# Design review: an antibody Fv against a bacterial dehydrogenase domain

The starting design was an antibody Fv set against a helical and strand-lined face of a bacterial UDP-glucose/GDP-mannose dehydrogenase N-terminal domain-containing protein. All structures and changes in binding described here were computed, not measured.

Target sequence: MNLTLENSRIAIIGLGYVGLPLAVEFGKKAPTMGFDINQTRIDELKKGTDSTLECSDDELAEAINLYYQC

Starting design: VH: EVQLVESGGGLVQPGGSLRLSCAASGYTLGDYFTHWVRQAPGKGLEWIGGIDVENGDTIFSPKFKGRFTISADTSKNTAYLQMNSLRAEDTAVYYCARQYGVSVLGYWGQGTLVTVSS VL: DIQMTQSPSSLSASVGDRVTITCRASSSESTRRLHWYQQKPGKAPKLLIYSADKLQSGVPSRFSGSRSGTDFTLTISSLQPEDFATYYCQQYDIDTQLFTFGQGTKVEIK

Co-folded model of the target and the binder:
């Protein structure tokens, strides 16, 4: 069995200024969980917006494989 | 493989109640929003509402708020649509769908028919 | 209150024709949260295009999406017999979190 990006499940822990852009880029291609302990942060991202402005609403919408957990 | 199966549809009299189930397999229900969408015979798609299964929060189309509720049981990997005070215009095929990304309904069940008739 | 205006409601075309279906979004701020679905009789909808112009995996390249302001377009560059279906756009409004479907476009093959 060969691992490819499409066969991988990815977790990004911490969705700050480094973590979120990384989660978005992986979430464009493979199932990606974005985890953060800050519920307010998770709630805004689930709604589709990033108050830190590291990722635009459009970039978040393009990461079709990204999902969030607190 | 991701799969959603709706059940619980059938014939019900006006004023009655019915609970539909959406059994998910191939993924953990708590990781994604689950939505209900209906389609009356010969008509278009109509979004009812959705649930963030992780925290239980729901959002509804204004048309359906009050009569319909959405819930989930993570131990059974199943979401529910509770419909009350049913009317003839509620006759439709009811689909559940898993949200993909922020706003896409990427996985759908095959639907369950609800008929509201005397 | 939120409304998608999809046109036309139906059309007939021949195999090989270029087909264009349009949706007008109810909010100008919703720039890429419009998606296109195909539904064949007796089946659940199937995602074709997401985020205005991104082709879903496994969807033929003859399907494409585009946006101009609040107007969104689904194009089938060379209509095939299997493309006989009803097509729906769907918007997500980030401010209200509401999902809205257009009323559908039935494509019939002549």
């Amino acid at each position: 069995m060969n691992l490819t990006l499409e066969n991988s499940r990815i977790a990004i822990i911490g969705l700050g200024y480094v973590g979120l852009p990384l989660a978005v880029e992986f979430g464009k291609k493979a199932p990606t969980m974005g985890f953060d302990i800050n519920q307010t942060r998770i709630d805004e991202l689930k709604k589709g917006t990033d108050s830190t402005l590291e990722c635009s609403d459009d970039e978040l919408a393009e990461a079709i494989n990204l999902y969030y957990q607190c | 493989e991701v799969q959603l199966v709706e059940s619980g549809g059938g014939l019900v009299q006006p004023g009655g109640s019915l609970r539909l189930s959406c059994a998910a397999s191939g993924y953990t229900l708590g990781d994604y929003f689950t939505h209900w969408v209906r389609q009356a015979p010969g008509k278009g798609l109509e979004w009812i509402g959705g649930i963030d299964v992780e925290n239980g929060d729901t959002i509804f189309s204004p048309k359906f708020k009050g009569r319909f509720t959405i819930s989930a049981d993570t131990s059974k990997n199943t979401a529910y649509l509770q419909m009350n005070s049913l009317r003839a215009e509620d006759t439709a095929v009811y689909y559940c769908a898993r949200q993909y990304g922020v706003s896409v309904l990427g996985y759908w069940g095959q639907g369950t028919l609800v008929t509201v008739s005397s | 209150d939120i409304q998608m205006t999809q046109s036309p409601s139906s059309l007939s075309a021949s195999v090989g024709d270029r087909v264009t279906i349009t949706c007008r979004a109810s909010s100008s701020e919703s720039t890429r949260r419009l998606h296109w679905y195909q539904q064949k009789p007796g089946k659940a909808p199937k995602l074709l295009i997401y985020s205005a112009d991104k082709l879903q995996s496994g969807v033929p390249s003859r399907f494409s999406g585009s946006r101009s302001g609040t107007d969104f377009t689904l194009t089938i560059s060379s209509l095939q017999p299997e493309d006989f279906a009803t097509y729906y756009c769907q918007q997500y409004d980030i401010d209200t979190q509401l999902f809205t479907f257009g009323q559908g476009t039935k494509v019939e093959i002549k």

Binder residues carry H: for the heavy chain or L: for the light chain, and residues without a prefix belong to the target. Numbering runs sequentially along each chain and follows no antibody scheme.

The heavy chain surrounded Lys46, at the end of a target helix, with H:Phe33 lying against it and H:Asp52 and H:Glu54 forming salt bridges. H:Asp31 and H:Tyr32 rested on Tyr67 in a strand, while CDR-H3 met the loop residues Gly48 and Ile64, hydrogen-bonding to the latter backbone to backbone. On the light chain, CDR-L3 covered Lys47 through Thr49 and reached Asp57. CDR-L1 and CDR-L2 faced the helix bearing Asp58, Ala61 and Glu62.

## 1. H:Asp31

The bottom line on aspartate 31 to serine, in CDR-H1, was that predicted binding was unaffected. Like aspartate, serine lay against Tyr67 and hydrogen-bonded to Gln69, so the negative charge appeared dispensable. The starting design remained the current lead.

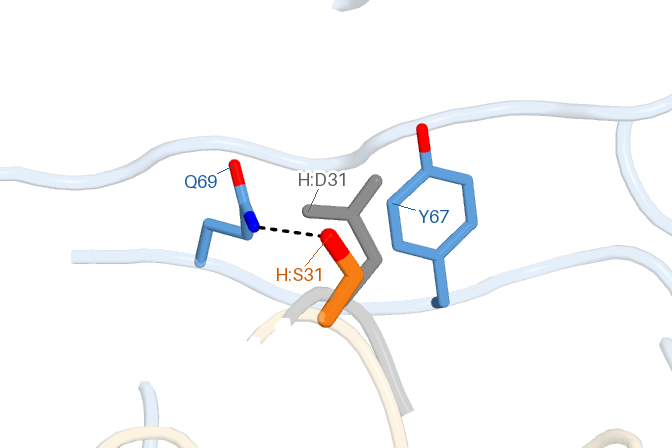
Aspartate 31 to serine on the heavy chain beside Tyr67 and Gln69, with the old side chain gray, the new one orange and target residues blue. In every panel, a dashed line is a polar contact in that particular model; only those that persist from model to model count as bonds in the text.

## 2. L:Arg33 and L:Tyr92

This variant combined arginine 33 to phenylalanine in CDR-L1 with tyrosine 92 to phenylalanine in CDR-L3. Its modelled hold on the target was looser, and it was dropped. L:Phe33 still touched Ala61 but brought no positive charge to that acidic helix. L:Phe92, lacking a hydroxyl, lost the hydrogen bond to the Lys47 backbone and only grazed that residue, although L:Gln97 picked up a bond to the same backbone. Either mutation could have been responsible.

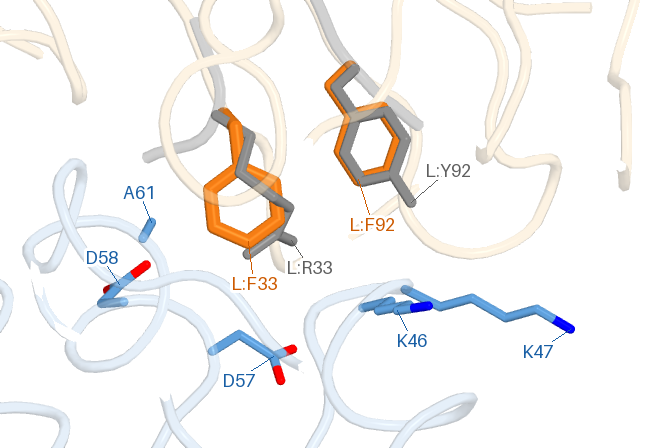
Arginine 33 and tyrosine 92 to phenylalanine on the light chain, with Lys46, Lys47, Asp57, Asp58 and Ala61.

## 3. L:Gln97

With glutamine 97 to aspartate in CDR-L3, predicted binding came out weaker than for the current lead. Glutamine had rested against Lys47, and aspartate formed a salt bridge with it. However, L:Tyr92 lost its hydrogen bond to the Lys47 backbone, H:Asp52 lost its packing against Lys46, and L:Arg32 switched its salt bridge from Glu62 to Asp58. The new charge pair apparently did not repay the disturbance around it, and the mutation was not kept.

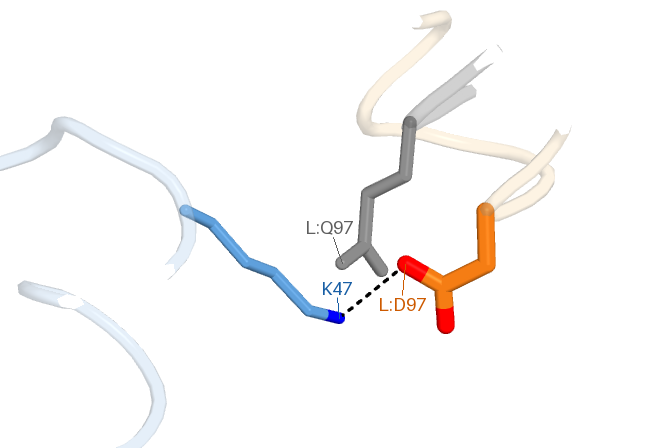
Glutamine 97 to aspartate on the light chain, beside Lys47.

## 4. L:Gln97

Glutamine 97 to tryptophan seemed inconsequential for computed binding. The indole lay against Lys47 as glutamine had, while H:Asn55 gained a hydrogen bond to Asp43 and H:Val102 reached Ala61. The position evidently accepted neutral bulk more readily than a negative charge, but the current lead stayed as it was.

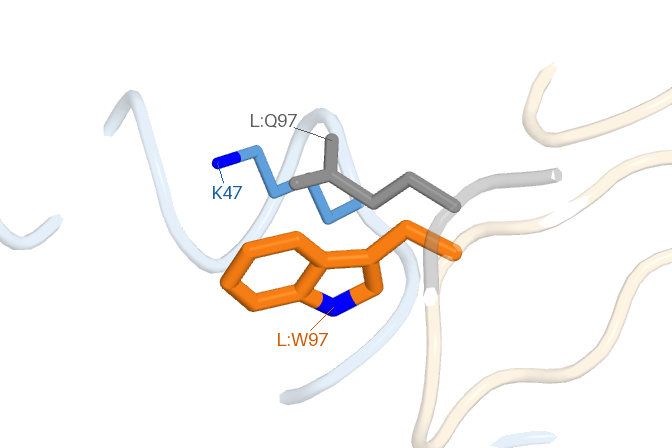
Glutamine 97 to tryptophan on the light chain, beside Lys47.

## 5. H:Asn55 and L:Asp95

Asparagine 55 to glycine in CDR-H2, together with aspartate 95 to threonine in CDR-L3, was expected to make binding neither stronger nor weaker. Both sat at the rim: heavy position 55 only brushed Gln39 and Asp43 before and after, and light position 95 gave up a faint contact with Lys47. Elsewhere, L:Arg33 paired with Asp58 and H:Glu54 hydrogen-bonded to Gln39, but H:Glu54 also approached the like-charged Asp43, which may have offset those gains. Neither mutation was retained.

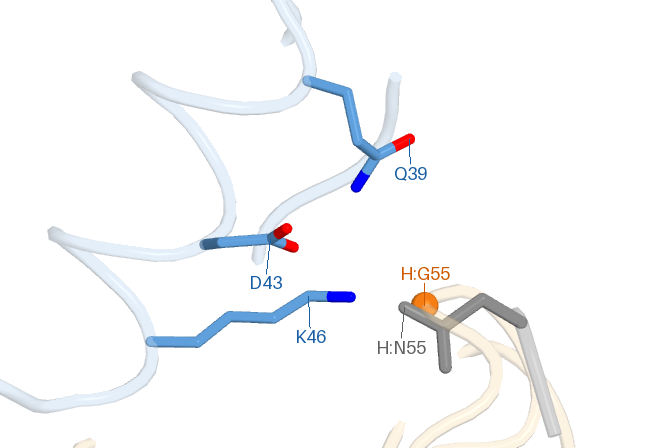
Asparagine 55 to glycine on the heavy chain, with Gln39, Asp43 and Lys46.

## 6. H:Asp52 and L:Asp95

For the variant carrying aspartate 52 to histidine in CDR-H2 and aspartate 95 to tryptophan in CDR-L3, predicted association was strongly disfavored relative to the current lead. It could not be placed reliably on the target, so its contacts were unknown, and it was discarded. Removing the carboxylate that paired H:Asp52 with Lys46 was a plausible cause, though a bulky tryptophan near Lys47 could also have interfered.

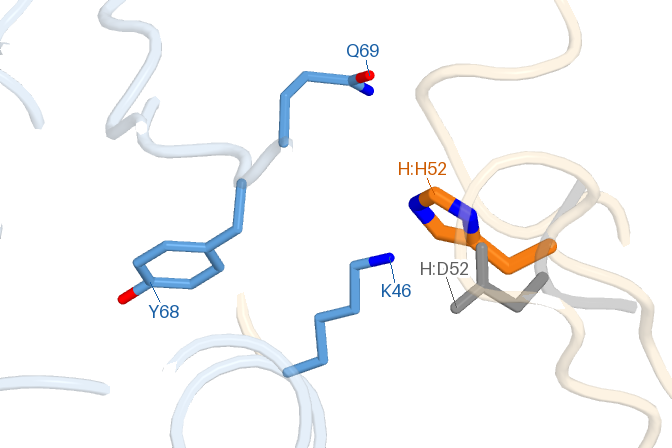
Aspartate 52 to histidine on the heavy chain, overlaid on the earlier design's pose, with Lys46, Tyr68 and Gln69.

## 7. L:Tyr50 and L:Asp95

Tyrosine 50 to alanine in the framework, paired with aspartate 95 to serine, gave poorer predicted binding and was set aside. Alanine still touched Ile64, but a methyl group offers a hydrophobic side chain much less cover than an aromatic ring does, which may explain the loss. L:Ser95 made no lasting contact, and L:Ile94 came away from Gly48. This variant alone could not separate the two mutations.

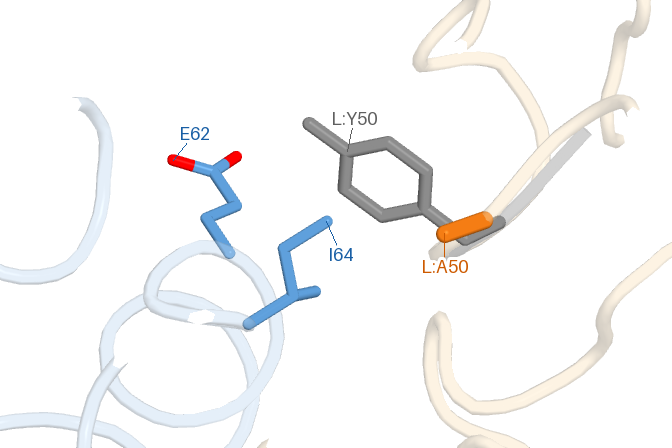
Tyrosine 50 to alanine on the light chain, with Glu62 and Ile64.

## 8. H:Asp31 and H:Tyr32

The changes here were aspartate 31 to tryptophan and tyrosine 32 to phenylalanine, both in CDR-H1. The modelled hold was neither tighter nor looser. H:Trp31 spread across Met33, Tyr67 and Gln69 but gave up the hydrogen bond to Gln69, perhaps an even trade. H:Phe32 stayed against Tyr67. The current lead was unchanged.

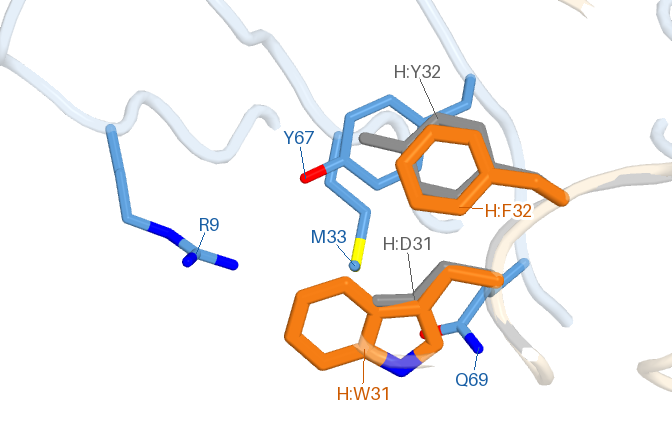
Aspartate 31 to tryptophan and tyrosine 32 to phenylalanine on the heavy chain, with Arg9, Met33, Tyr67 and Gln69.

## 9. L:Ile94

With isoleucine 94 to tyrosine in CDR-L3, computed binding fell below that of the current lead. Isoleucine had nestled among Lys47, Gly48, Thr49 and Asp57, whereas tyrosine reached only Thr49. A compact, branched side chain probably fitted this turn better than a long, flat ring, and isoleucine was retained.

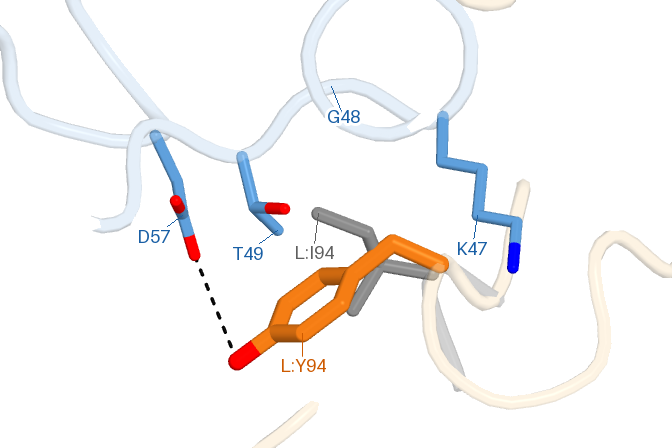
Isoleucine 94 to tyrosine on the light chain, with Lys47, Gly48, Thr49 and Asp57.

## 10. H:Tyr32 and L:Lys54

Tyrosine 32 to phenylalanine, this time with lysine 54 to arginine in CDR-L2, appeared to matter little for predicted binding. H:Phe32 again held its place on Tyr67, suggesting that the hydroxyl was not needed. L:Arg54 turned a simple contact with Glu62 into a salt bridge, but such pairs often add little when they compete with water. Neither mutation was carried forward.

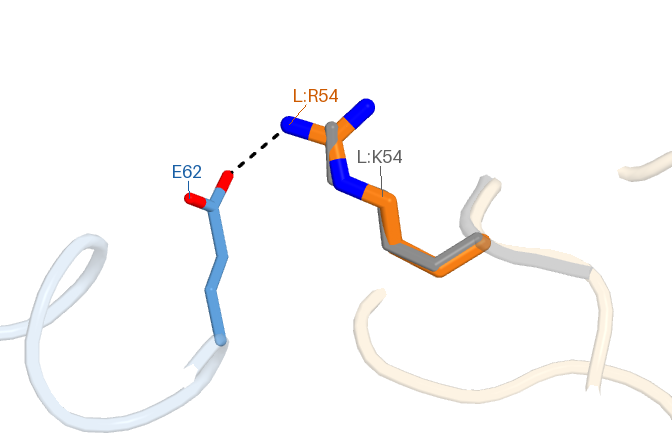
Lysine 54 to arginine on the light chain, beside Glu62.

## 11. L:Arg33

There was reason to expect weaker binding from arginine 33 to tyrosine, and it was not adopted. The ring kept the contact with Ala61, but L:Arg32 lost its salt bridge to Glu62 and L:Tyr92 no longer lay against Lys47. As in variant 2, an aromatic residue had replaced a positive charge facing an acidic helix, and here it seemed to unsettle its neighbors too.

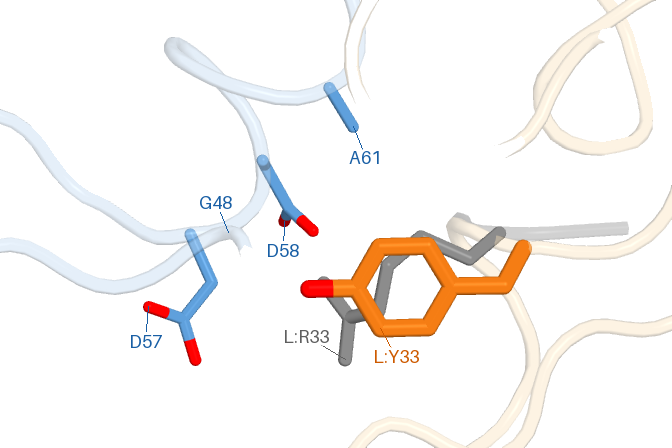
Arginine 33 to tyrosine on the light chain, with Gly48, Asp57, Asp58 and Ala61.

## 12. L:Asp95

For aspartate 95 to serine alone, predicted association was on par with the current lead, which stayed in place. The faint contact with Lys47 disappeared and L:Ile94 slipped off Gly48 and Thr49, while L:Arg33 gained a salt bridge to Asp58. Because serine was tolerated by itself, the loss in variant 7 most likely came from removing the L:Tyr50 ring.

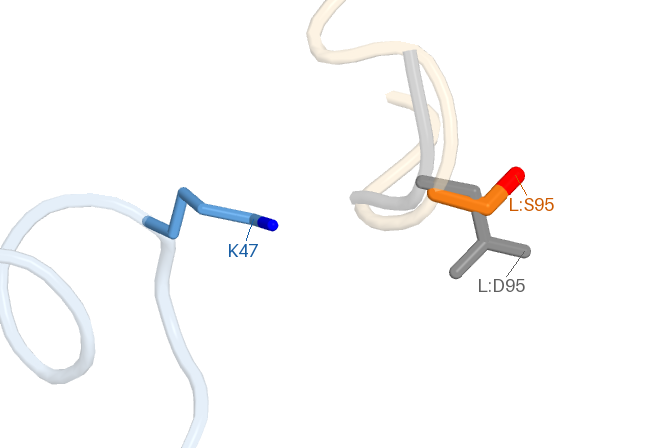
Aspartate 95 to serine on the light chain, near Lys47.

## 13. L:Arg33

The verdict on arginine 33 to glutamate was poorer predicted binding, so arginine stayed. Where arginine had rested on Ala61, glutamate only skimmed Ala61 and Asp57, plausibly repelled by the nearby carboxylates. Phenylalanine, tyrosine and glutamate had all removed the positive charge, and all appeared in weaker-ranked variants, suggesting that this position benefited from a cation.

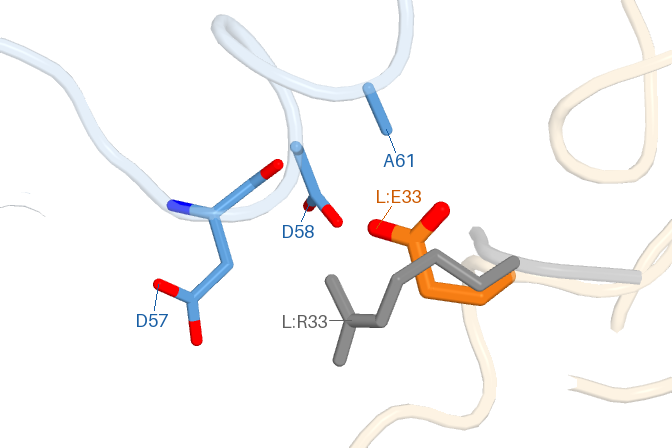
Arginine 33 to glutamate on the light chain, with Asp57, Asp58 and Ala61.

## 14. H:Asp31 and H:Gln99

This variant joined aspartate 31 to phenylalanine with glutamine 99 to arginine in CDR-H3. The modelled hold was tighter, and it became the current lead. H:Phe31 lay against Met33 and Gln69, giving up the Tyr67 contact and the hydrogen bond to Gln69. Glutamine at position 99 had made no stable contact, but the longer arginine hydrogen-bonded to the Lys46 backbone, a natural partner since carbonyls near a helix end are often free. H:Val102 also reached Ala61, and L:Arg33 paired with Asp58. Earlier indifference at position 31 hinted at a role for H:Arg99, but neither mutation was tested alone.

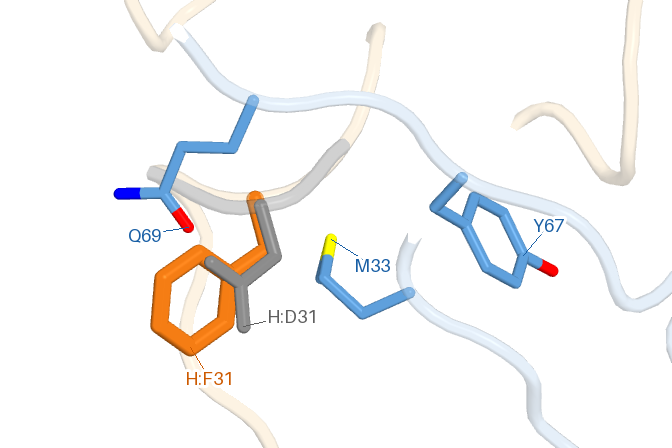
Aspartate 31 to phenylalanine on the heavy chain, with Met33, Tyr67 and Gln69.

## 15. L:Ser51

With serine 51 to threonine in CDR-L2, predicted binding came out stronger than for the current lead, and the mutation was kept. Serine had scarcely reached Glu62, whereas threonine sat against both Ala61 and Glu62. Its extra methyl group probably filled a small gap along the helix while preserving the hydroxyl.

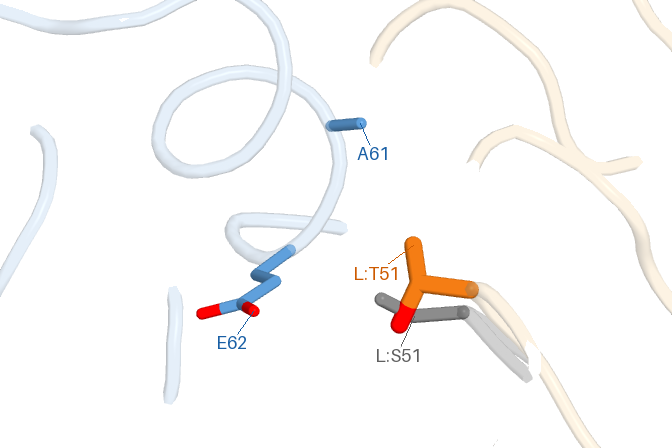
Serine 51 to threonine on the light chain, with Ala61 and Glu62.

## The final design

Variant 15 was the best overall, differing from the start by H:Phe31, H:Arg99 and L:Thr51. Its predicted binding was far better than that of the starting design, and its interface was modelled with moderate confidence.

Final design: VH: EVQLVESGGGLVQPGGSLRLSCAASGYTLGFYFTHWVRQAPGKGLEWIGGIDVENGDTIFSPKFKGRFTISADTSKNTAYLQMNSLRAEDTAVYYCARRYGVSVLGYWGQGTLVTVSS VL: DIQMTQSPSSLSASVGDRVTITCRASSSESTRRLHWYQQKPGKAPKLLIYTADKLQSGVPSRFSGSRSGTDFTLTISSLQPEDFATYYCQQYDIDTQLFTFGQGTKVEIK

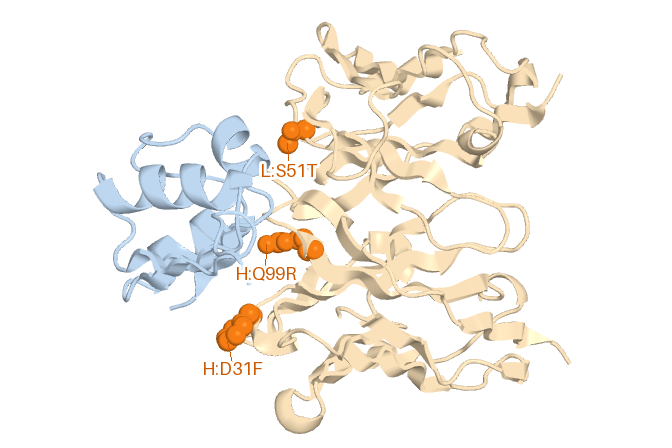
The whole final complex, with the target pale blue, the binder pale orange and side chains that differ from the start as orange spheres.

## What the target wanted from a binder

The predictions favored enclosing Lys46, with carboxylates at H:Asp52 and H:Glu54, a ring at H:Phe33, and H:Arg99 bonding to its backbone. Around Lys47 and the following turn, they favored neutral residues: the hydroxyl of L:Tyr92, a branched L:Ile94, and glutamine or tryptophan at light position 97. Ile64 was best served by aromatic cover from L:Tyr50, alongside H:Tyr100 and the backbone bond from H:Gly101.

Along the acidic helix, the models preferred arginine at light position 33, although its salt bridge came and went, and a snug threonine at light position 51. The strand surface was more permissive, accepting small polar or aromatic residues at heavy position 31 and either tyrosine or phenylalanine at 32.

The predictions argued against aromatic or acidic replacements for L:Arg33, aspartate at light position 97, tyrosine at 94 and shrinking L:Tyr50. They argued most strongly against combining H:His52 with L:Trp95. An added salt bridge did not by itself signal better predicted binding, and the favored variants instead extended the binder's reach while preserving the contacts around Lys46 and Ile64.